A nanobody against a cupin domain-containing protein from Pantoea

Let us begin with the surface our nanobody covers. It is a patch of strands and loops on a cupin domain-containing protein from Pantoea, where acidic and basic side chains lie alongside aromatic and aliphatic ones. All the structures and binding effects here are computed, not measured.

The target reads: MKPVLFTAQQQQDLSPWEPIASPLSEPCSMHRAAETEIAQYPGTSMGIWDCTPGIWRRGLMQREYCYFLSGHCFFTPDGGETLEIKAGDSIFFPQQTHGTWDVRETVRKAFFIMGDQPV

The starting nanobody reads: QVQLQESGGGLVQAGGSLRLSCAASGRTSSINRMGWFRQAPGKEREFVAAVRWRSGSTYNADSVKGRFTISRDNAKNTVSLQMNSLKPEDTAVYYCAAEVLLYFTVESVNYWGQGTQVTVSS

The predicted pose of the binder on its target:
Amino acid sequence: MKPVLFTAQQQQDLSPWEPIASPLSEPCSMHRAAETEIAQYPGTSMGIWDCTPGIWRRGLMQREYCYFLSGHCFFTPDGGETLEIKAGDSIFFPQQTHGTWDVRETVRKAFFIMGDQPV
Amino acid sequence: QVQLQESGGGLVQAGGSLRLSCAASGRTSSINRMGWFRQAPGKEREFVAAVRWRSGSTYNADSVKGRFTISRDNAKNTVSLQMNSLKPEDTAVYYCAAEVLLYFTVESVNYWGQGTQVTVSS
């Protein structure tokens, strides 16, 4: 297997802005991404994600590590305590995480979505 | 802007197989992930399987690994779910879903089909 490079130029090739599917506030948060797959590990990818202010419901099926490059938000997992996230923070999401985002300033995060693997 | 139509549901004996299909129409160029969720009576809708639309890579829920296989046909804008070794616990309404960005969860899915019933009898 070989390293996969995700260049700064590739990270600038962002998708169009799209509305969040499960908004709880108006105006609705918009989000976009640039993603590269790790083909040898099915379901695994890394990328950049932007999201504008708003409150919305999020679920995560897969484990995910995120490093926040900019912005300010809160994440409240269902049944858990609210987490404040600022630029420079990292967060790990276990698989099957459900909760509520409250984005106060447009965020950009680098993400690593971990596909299901037995080892 | 995307319409999803499921087919292939029905009644089957435990240990049997079914194949579901879902056709996408409309603004299909926006689709990034497509796949299946299911909802049993009295339970929450849960993820089953998805395919990344452009690459064709796939991933499945743990509960169906080894038994269900998702595949796509980009020429027909269709995904299929081959369900083998069916158990009574697989009885549910199966929904086709499409997502334009990331994640493919109940909260993130942009477009839902109407659902197709799968009933597995003992």

At the start, the binder's CDR1 and CDR2 loops face the target's acidic Glu35 and Glu37. Its CDR3 reaches across the target's nonpolar Trp49, Phe111 and Ile113 and their charged neighbors. Each mutant makes one substitution in the running best, initially this starting design.

Mutant 1. Assuming the binder acquires E107W, in CDR3, the complex is predicted to be far less stable. The glutamate forms a salt bridge with target Arg57 and hydrogen bonds to His98 and the Gly59 backbone. With tryptophan, no reliable binding arrangement emerges. A bulky, neutral ring probably cannot serve these polar partners.

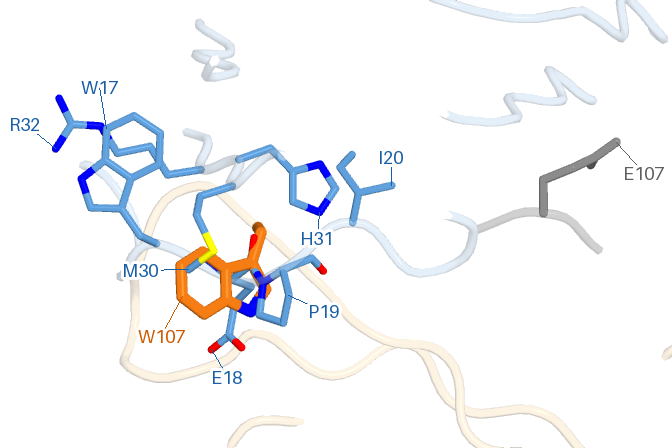
E107W laid onto the earlier design's pose, with the old side chain in gray, the new in orange, and target residues including Trp17, Glu18 and His31 in blue. Dashes in these pictures mark polar contacts in a single prediction; only those that persist from model to model count as bonds in the text.

Mutant 2. Modelling L101G, also in CDR3, places it far below the running best. The leucine lies against target His31, Arg32 and Ala33, while the glycine mutant cannot be placed with confidence. Removing the side chain likely costs that packing and loosens the loop.

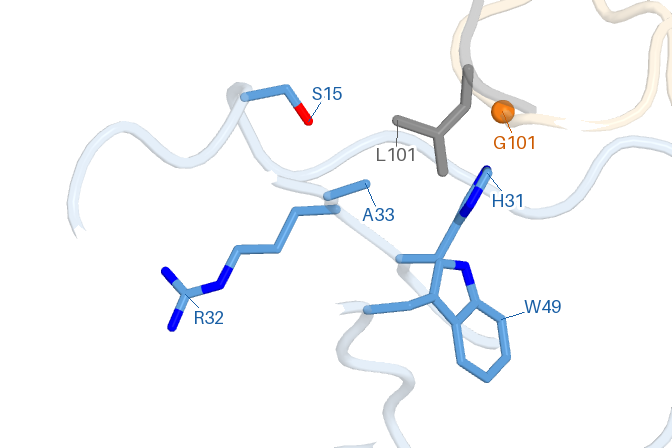
L101G, with target His31, Arg32 and Ala33.

Mutant 3. After S57D, in CDR2, predicted binding moves downward from the running best. The serine hydrogen bonds to target Glu37. Aspartate picks up contact with target Pro42, but puts a negative charge beside Glu37, so we seem to be trading a hydrogen bond for repulsion.

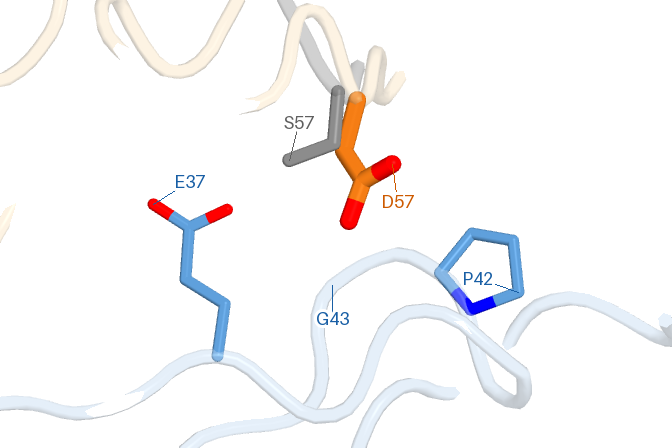
S57D, with target Glu37, Pro42 and Gly43.

Mutant 4. Introducing R52I, in CDR2, is expected to leave binding intact. The arginine makes a salt bridge with target Glu35 and hydrogen bonds to Ser45 and the Gly43 backbone. Isoleucine keeps only the packing against target Glu37. Perhaps those polar bonds barely repay the cost of shedding water. With no gain, we keep arginine.

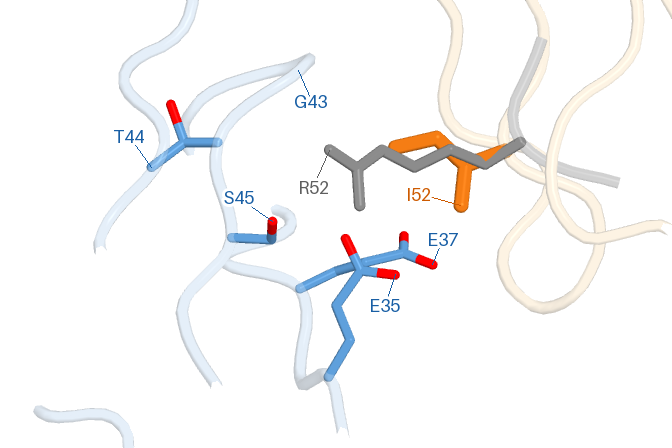
R52I, with target Glu35, Glu37, Gly43 and Ser45.

Mutant 5. The Y103S mutant, in CDR3, is predicted to show weaker binding than the running best. The tyrosine rests against target Leu60 and Ile113 and hydrogen bonds to Arg58, Glu64 and Lys109. Serine manages only a bond to the target's Gly59 backbone, and binder Arg52 and Leu102 lose contacts too. A hydroxyl apparently falls short without the ring's reach and surface.

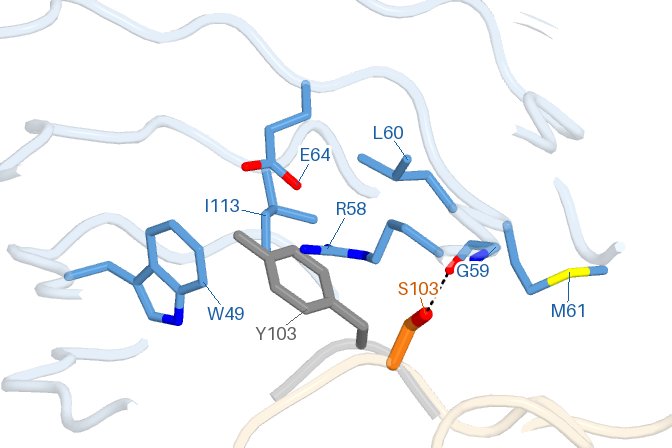
Y103S, with target Arg58, Gly59, Leu60 and Glu64.

Mutant 6. If the binder takes on E107V, we expect a much less stable complex. Valine cannot reproduce the glutamate's side-chain bonds to target Arg57, Gly59 and His98, and the model finds no convincing fit. Since small and large nonpolar replacements both fare badly, lost polar chemistry is a likelier cause than bulk.

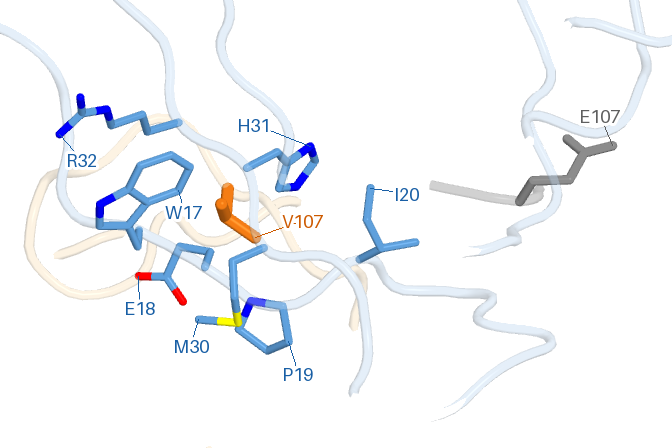
E107V laid onto the earlier design's pose, with target Trp17, Glu18 and His31.

Mutant 7. Modelling L101V against the target puts it above the running best. Valine keeps the packing on target His31 and Arg32 and exchanges Ala33 for Glu18. Elsewhere, binder Arg52 loses its bond to target Gly43, binder Leu102 leaves Glu35, and binder Glu107 gives up its salt bridge to Arg57. The contacts alone do not explain the gain, though a beta-branched residue may steady the loop where glycine would not. We carry L101V forward.

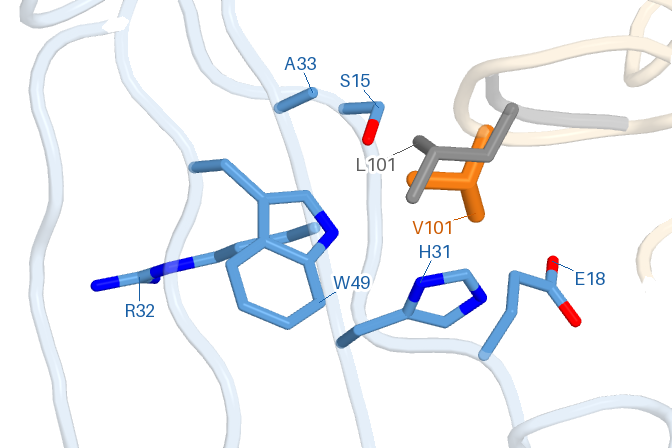
L101V, with target Glu18, His31, Arg32 and Ala33.

Mutant 8. Per the model, binding after N32Y, in CDR1, drops steeply from the running best. The asparagine only grazes target Glu35, and with tyrosine the binder's placement becomes uncertain. So little contact is at stake that the trouble may lie in accommodating the ring.

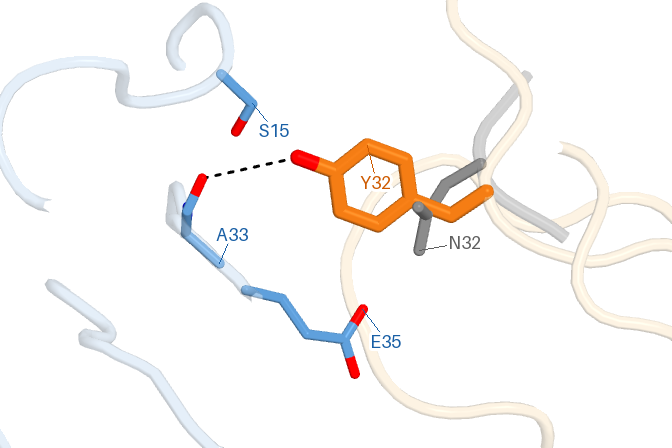
N32Y, with target Ser15, Ala33 and Glu35.

Mutant 9. Introducing Y103K is predicted to lower binding sharply. The tyrosine packs among target Arg58, Leu60 and Ile113 and bonds to Glu64 and Lys109; lysine yields no dependable complex. You might hope it would pair with Glu64, but it lacks the ring, and the target's Arg58 and Lys109 could repel it.

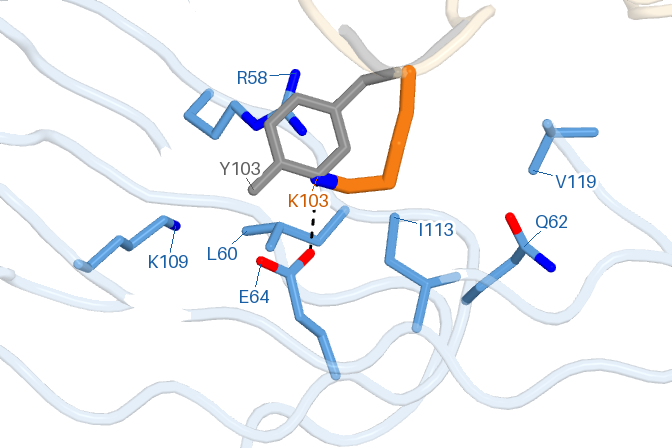
Y103K, with target Arg58, Glu64 and Lys109.

Mutant 10. The V100L mutant, in CDR3, is expected to bind more strongly than the running best. Both side chains lie against target Glu18, while binder Leu102 now regains its contact with target Glu35. The longer side chain may seat the loop better. We carry V100L forward alongside L101V.

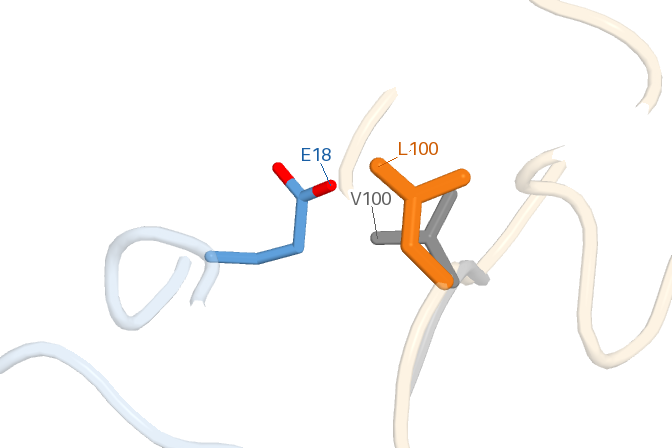
V100L, with target Glu18.

Mutant 11. Assuming this updated binder acquires N32Y, the modelled complex is less stable. This time the tyrosine packs against target Glu35 and hydrogen bonds to it, where asparagine hardly reaches. These added contacts do not account for the loss, but both backgrounds favor the smaller residue.

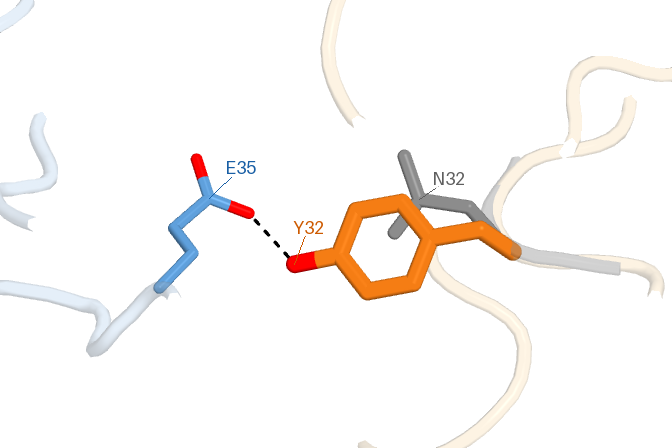
N32Y, with target Glu35.

Mutant 12. The calculation for L102G, in CDR3, ranks it far below the running best. The leucine nestles against target Glu35, Trp49 and Phe111, and without it no trustworthy arrangement appears. Covering those aromatic rings with a nonpolar side chain probably helps anchor the loop.

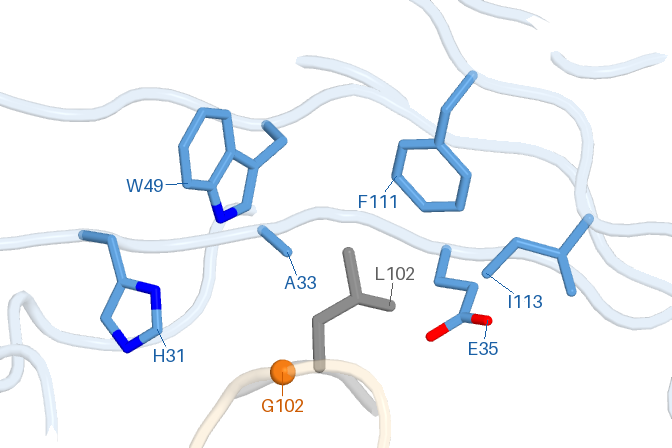
L102G, with target Glu35, Trp49 and Phe111.

Mutant 13. After S30R, in CDR1, computed binding moves neither up nor down. The serine merely brushes target Glu18, whereas arginine forms a salt bridge with it and leans on Pro16. But notice that binder Arg27 loses its own bridge to Glu18. Although binder Leu102 also gains target Ile113, one arginine seems mostly to replace another. Serine stays.

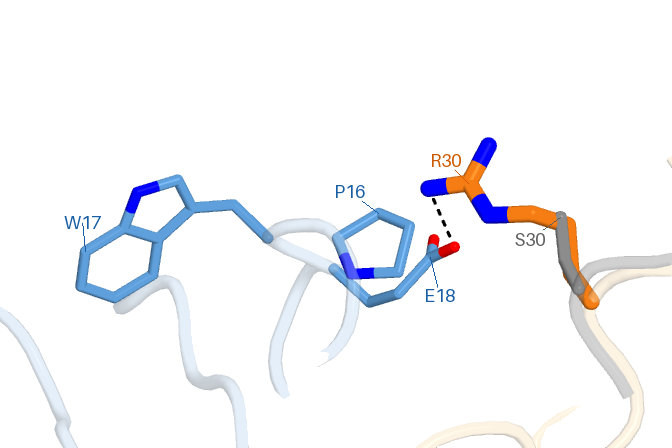
S30R, with target Pro16, Trp17 and Glu18.

Mutant 14. Introducing L102I leaves predicted binding about where it is. Isoleucine keeps target Trp49 and Phe111 and swaps Glu35 for Ile113, while binder Val101 gains target Ala33. Similar size and greasiness appear to suffice, and we stay with leucine.

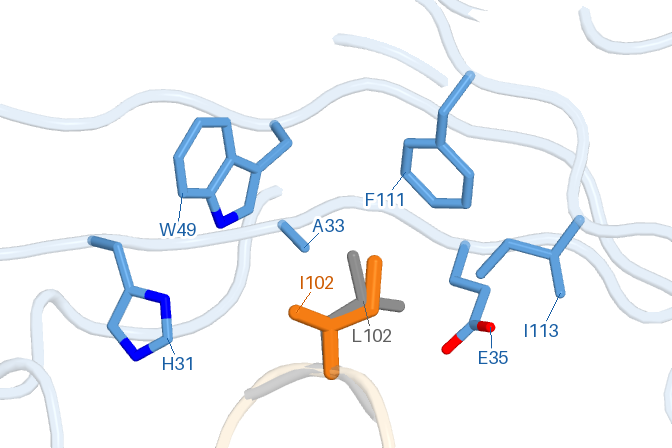
L102I, with target Trp49, Phe111 and Ile113.

Mutant 15. The L102H mutant is predicted to bind more weakly than the running best. Histidine still meets target Trp49 and Phe111 but loses Glu35. Isoleucine loses that contact without penalty, so the likelier problem is a polar ring on a nonpolar surface.

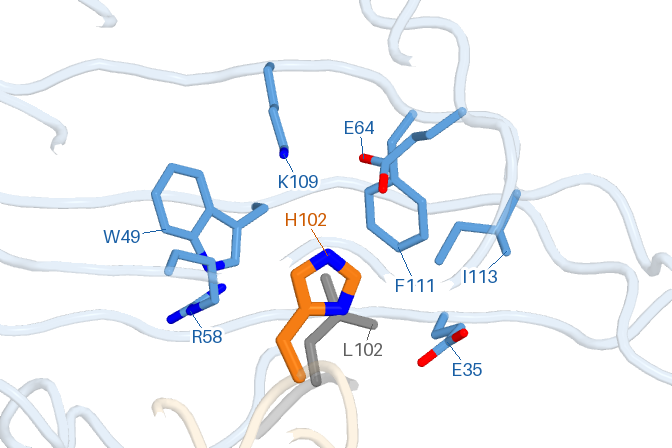
L102H, with target Glu35, Trp49 and Phe111.

Mutant 16. With L102W in the binder, the complex is expected to be far less stable. Tryptophan leaves target Glu35, keeps Trp49 and Phe111, and spreads to Arg58, Glu64, Lys109 and Ile113. Binder Glu107 recovers its bond to target Gly59, but binder Tyr103 loses its bond to Lys109. For all its contacts, the large ring seems to intrude on its neighbor's site.

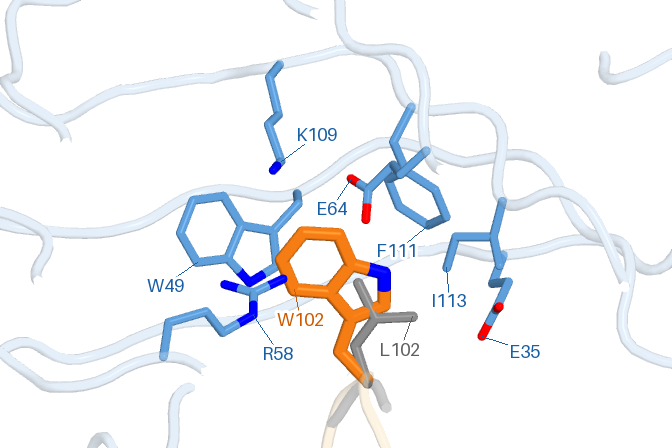
L102W, with target Trp49, Arg58, Glu64 and Lys109.

Mutant 17. Modelling N110Y, late in CDR3, places it level with the running best. The asparagine scarcely meets target Pro19 and Ala21. Tyrosine lies against both and hydrogen bonds to the Pro19 backbone and target His31. Why this brings no gain is unclear from the contacts, and we keep asparagine.

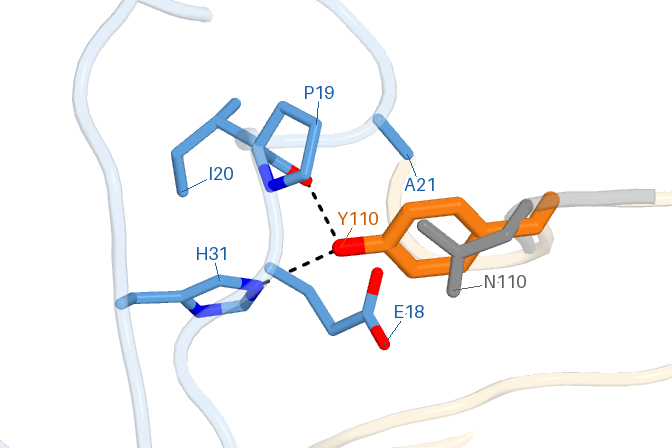
N110Y, with target Pro19, Ala21 and His31.

Mutant 18. Per the model, binding after L102N falls far below that of the running best. Asparagine touches target Ala33 and Phe111 but gives up Trp49 and Glu35, and a new contact from binder Val101 to Ala33 does not compensate. The amide is close to leucine in size, which again points to polarity.

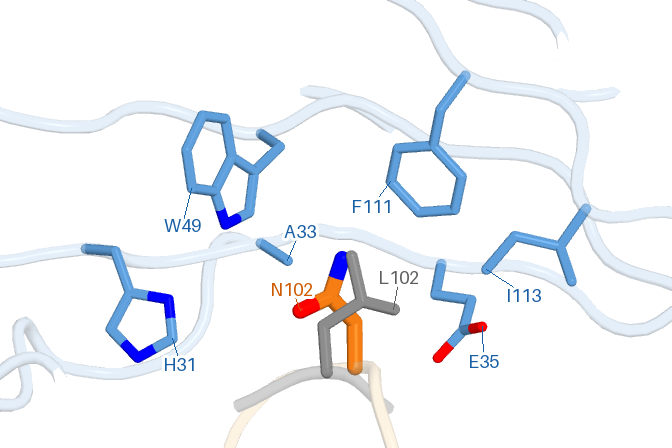
L102N, with target Ala33, Trp49 and Phe111.

So the best design overall carries V100L and L101V. It is predicted to bind far better than the start, with moderate confidence in the modelled interface.

Its sequence reads: QVQLQESGGGLVQAGGSLRLSCAASGRTSSINRMGWFRQAPGKEREFVAAVRWRSGSTYNADSVKGRFTISRDNAKNTVSLQMNSLKPEDTAVYYCAAELVLYFTVESVNYWGQGTQVTVSS

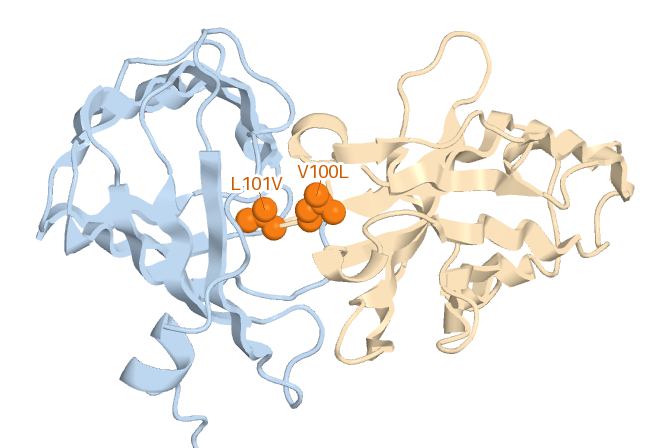
The whole final complex, with the target pale blue, the binder pale orange, and the V100L and L101V side chains as orange spheres.

What, then, does this target want? The predictions favor an interface carried by CDR3. At binder position 102 they favor a medium-sized aliphatic side chain, leucine or isoleucine, against target Trp49 and Phe111. At 103 they favor tyrosine, whose ring packs while its hydroxyl reaches target Glu64 and Lys109. At 107 they favor glutamate, beside target Arg58 and His98, although its salt bridge to Arg57 appears dispensable. The gains come from modest nonpolar adjustments, leucine at 100 and valine at 101, along target Glu18, His31 and Arg32.

The predictions argue against glycine at binder positions 101 and 102, polar or oversized residues at 102, serine or lysine at 103, and nonpolar residues at 107. They also disfavor tyrosine at 32 and a negative charge at 57, where serine suits target Glu37. Binder positions 30, 52 and 110 tolerate the substitutions tried without benefiting from them. On this surface, a side chain's size and chemistry tell us more about predicted binding than how many neighbors it touches.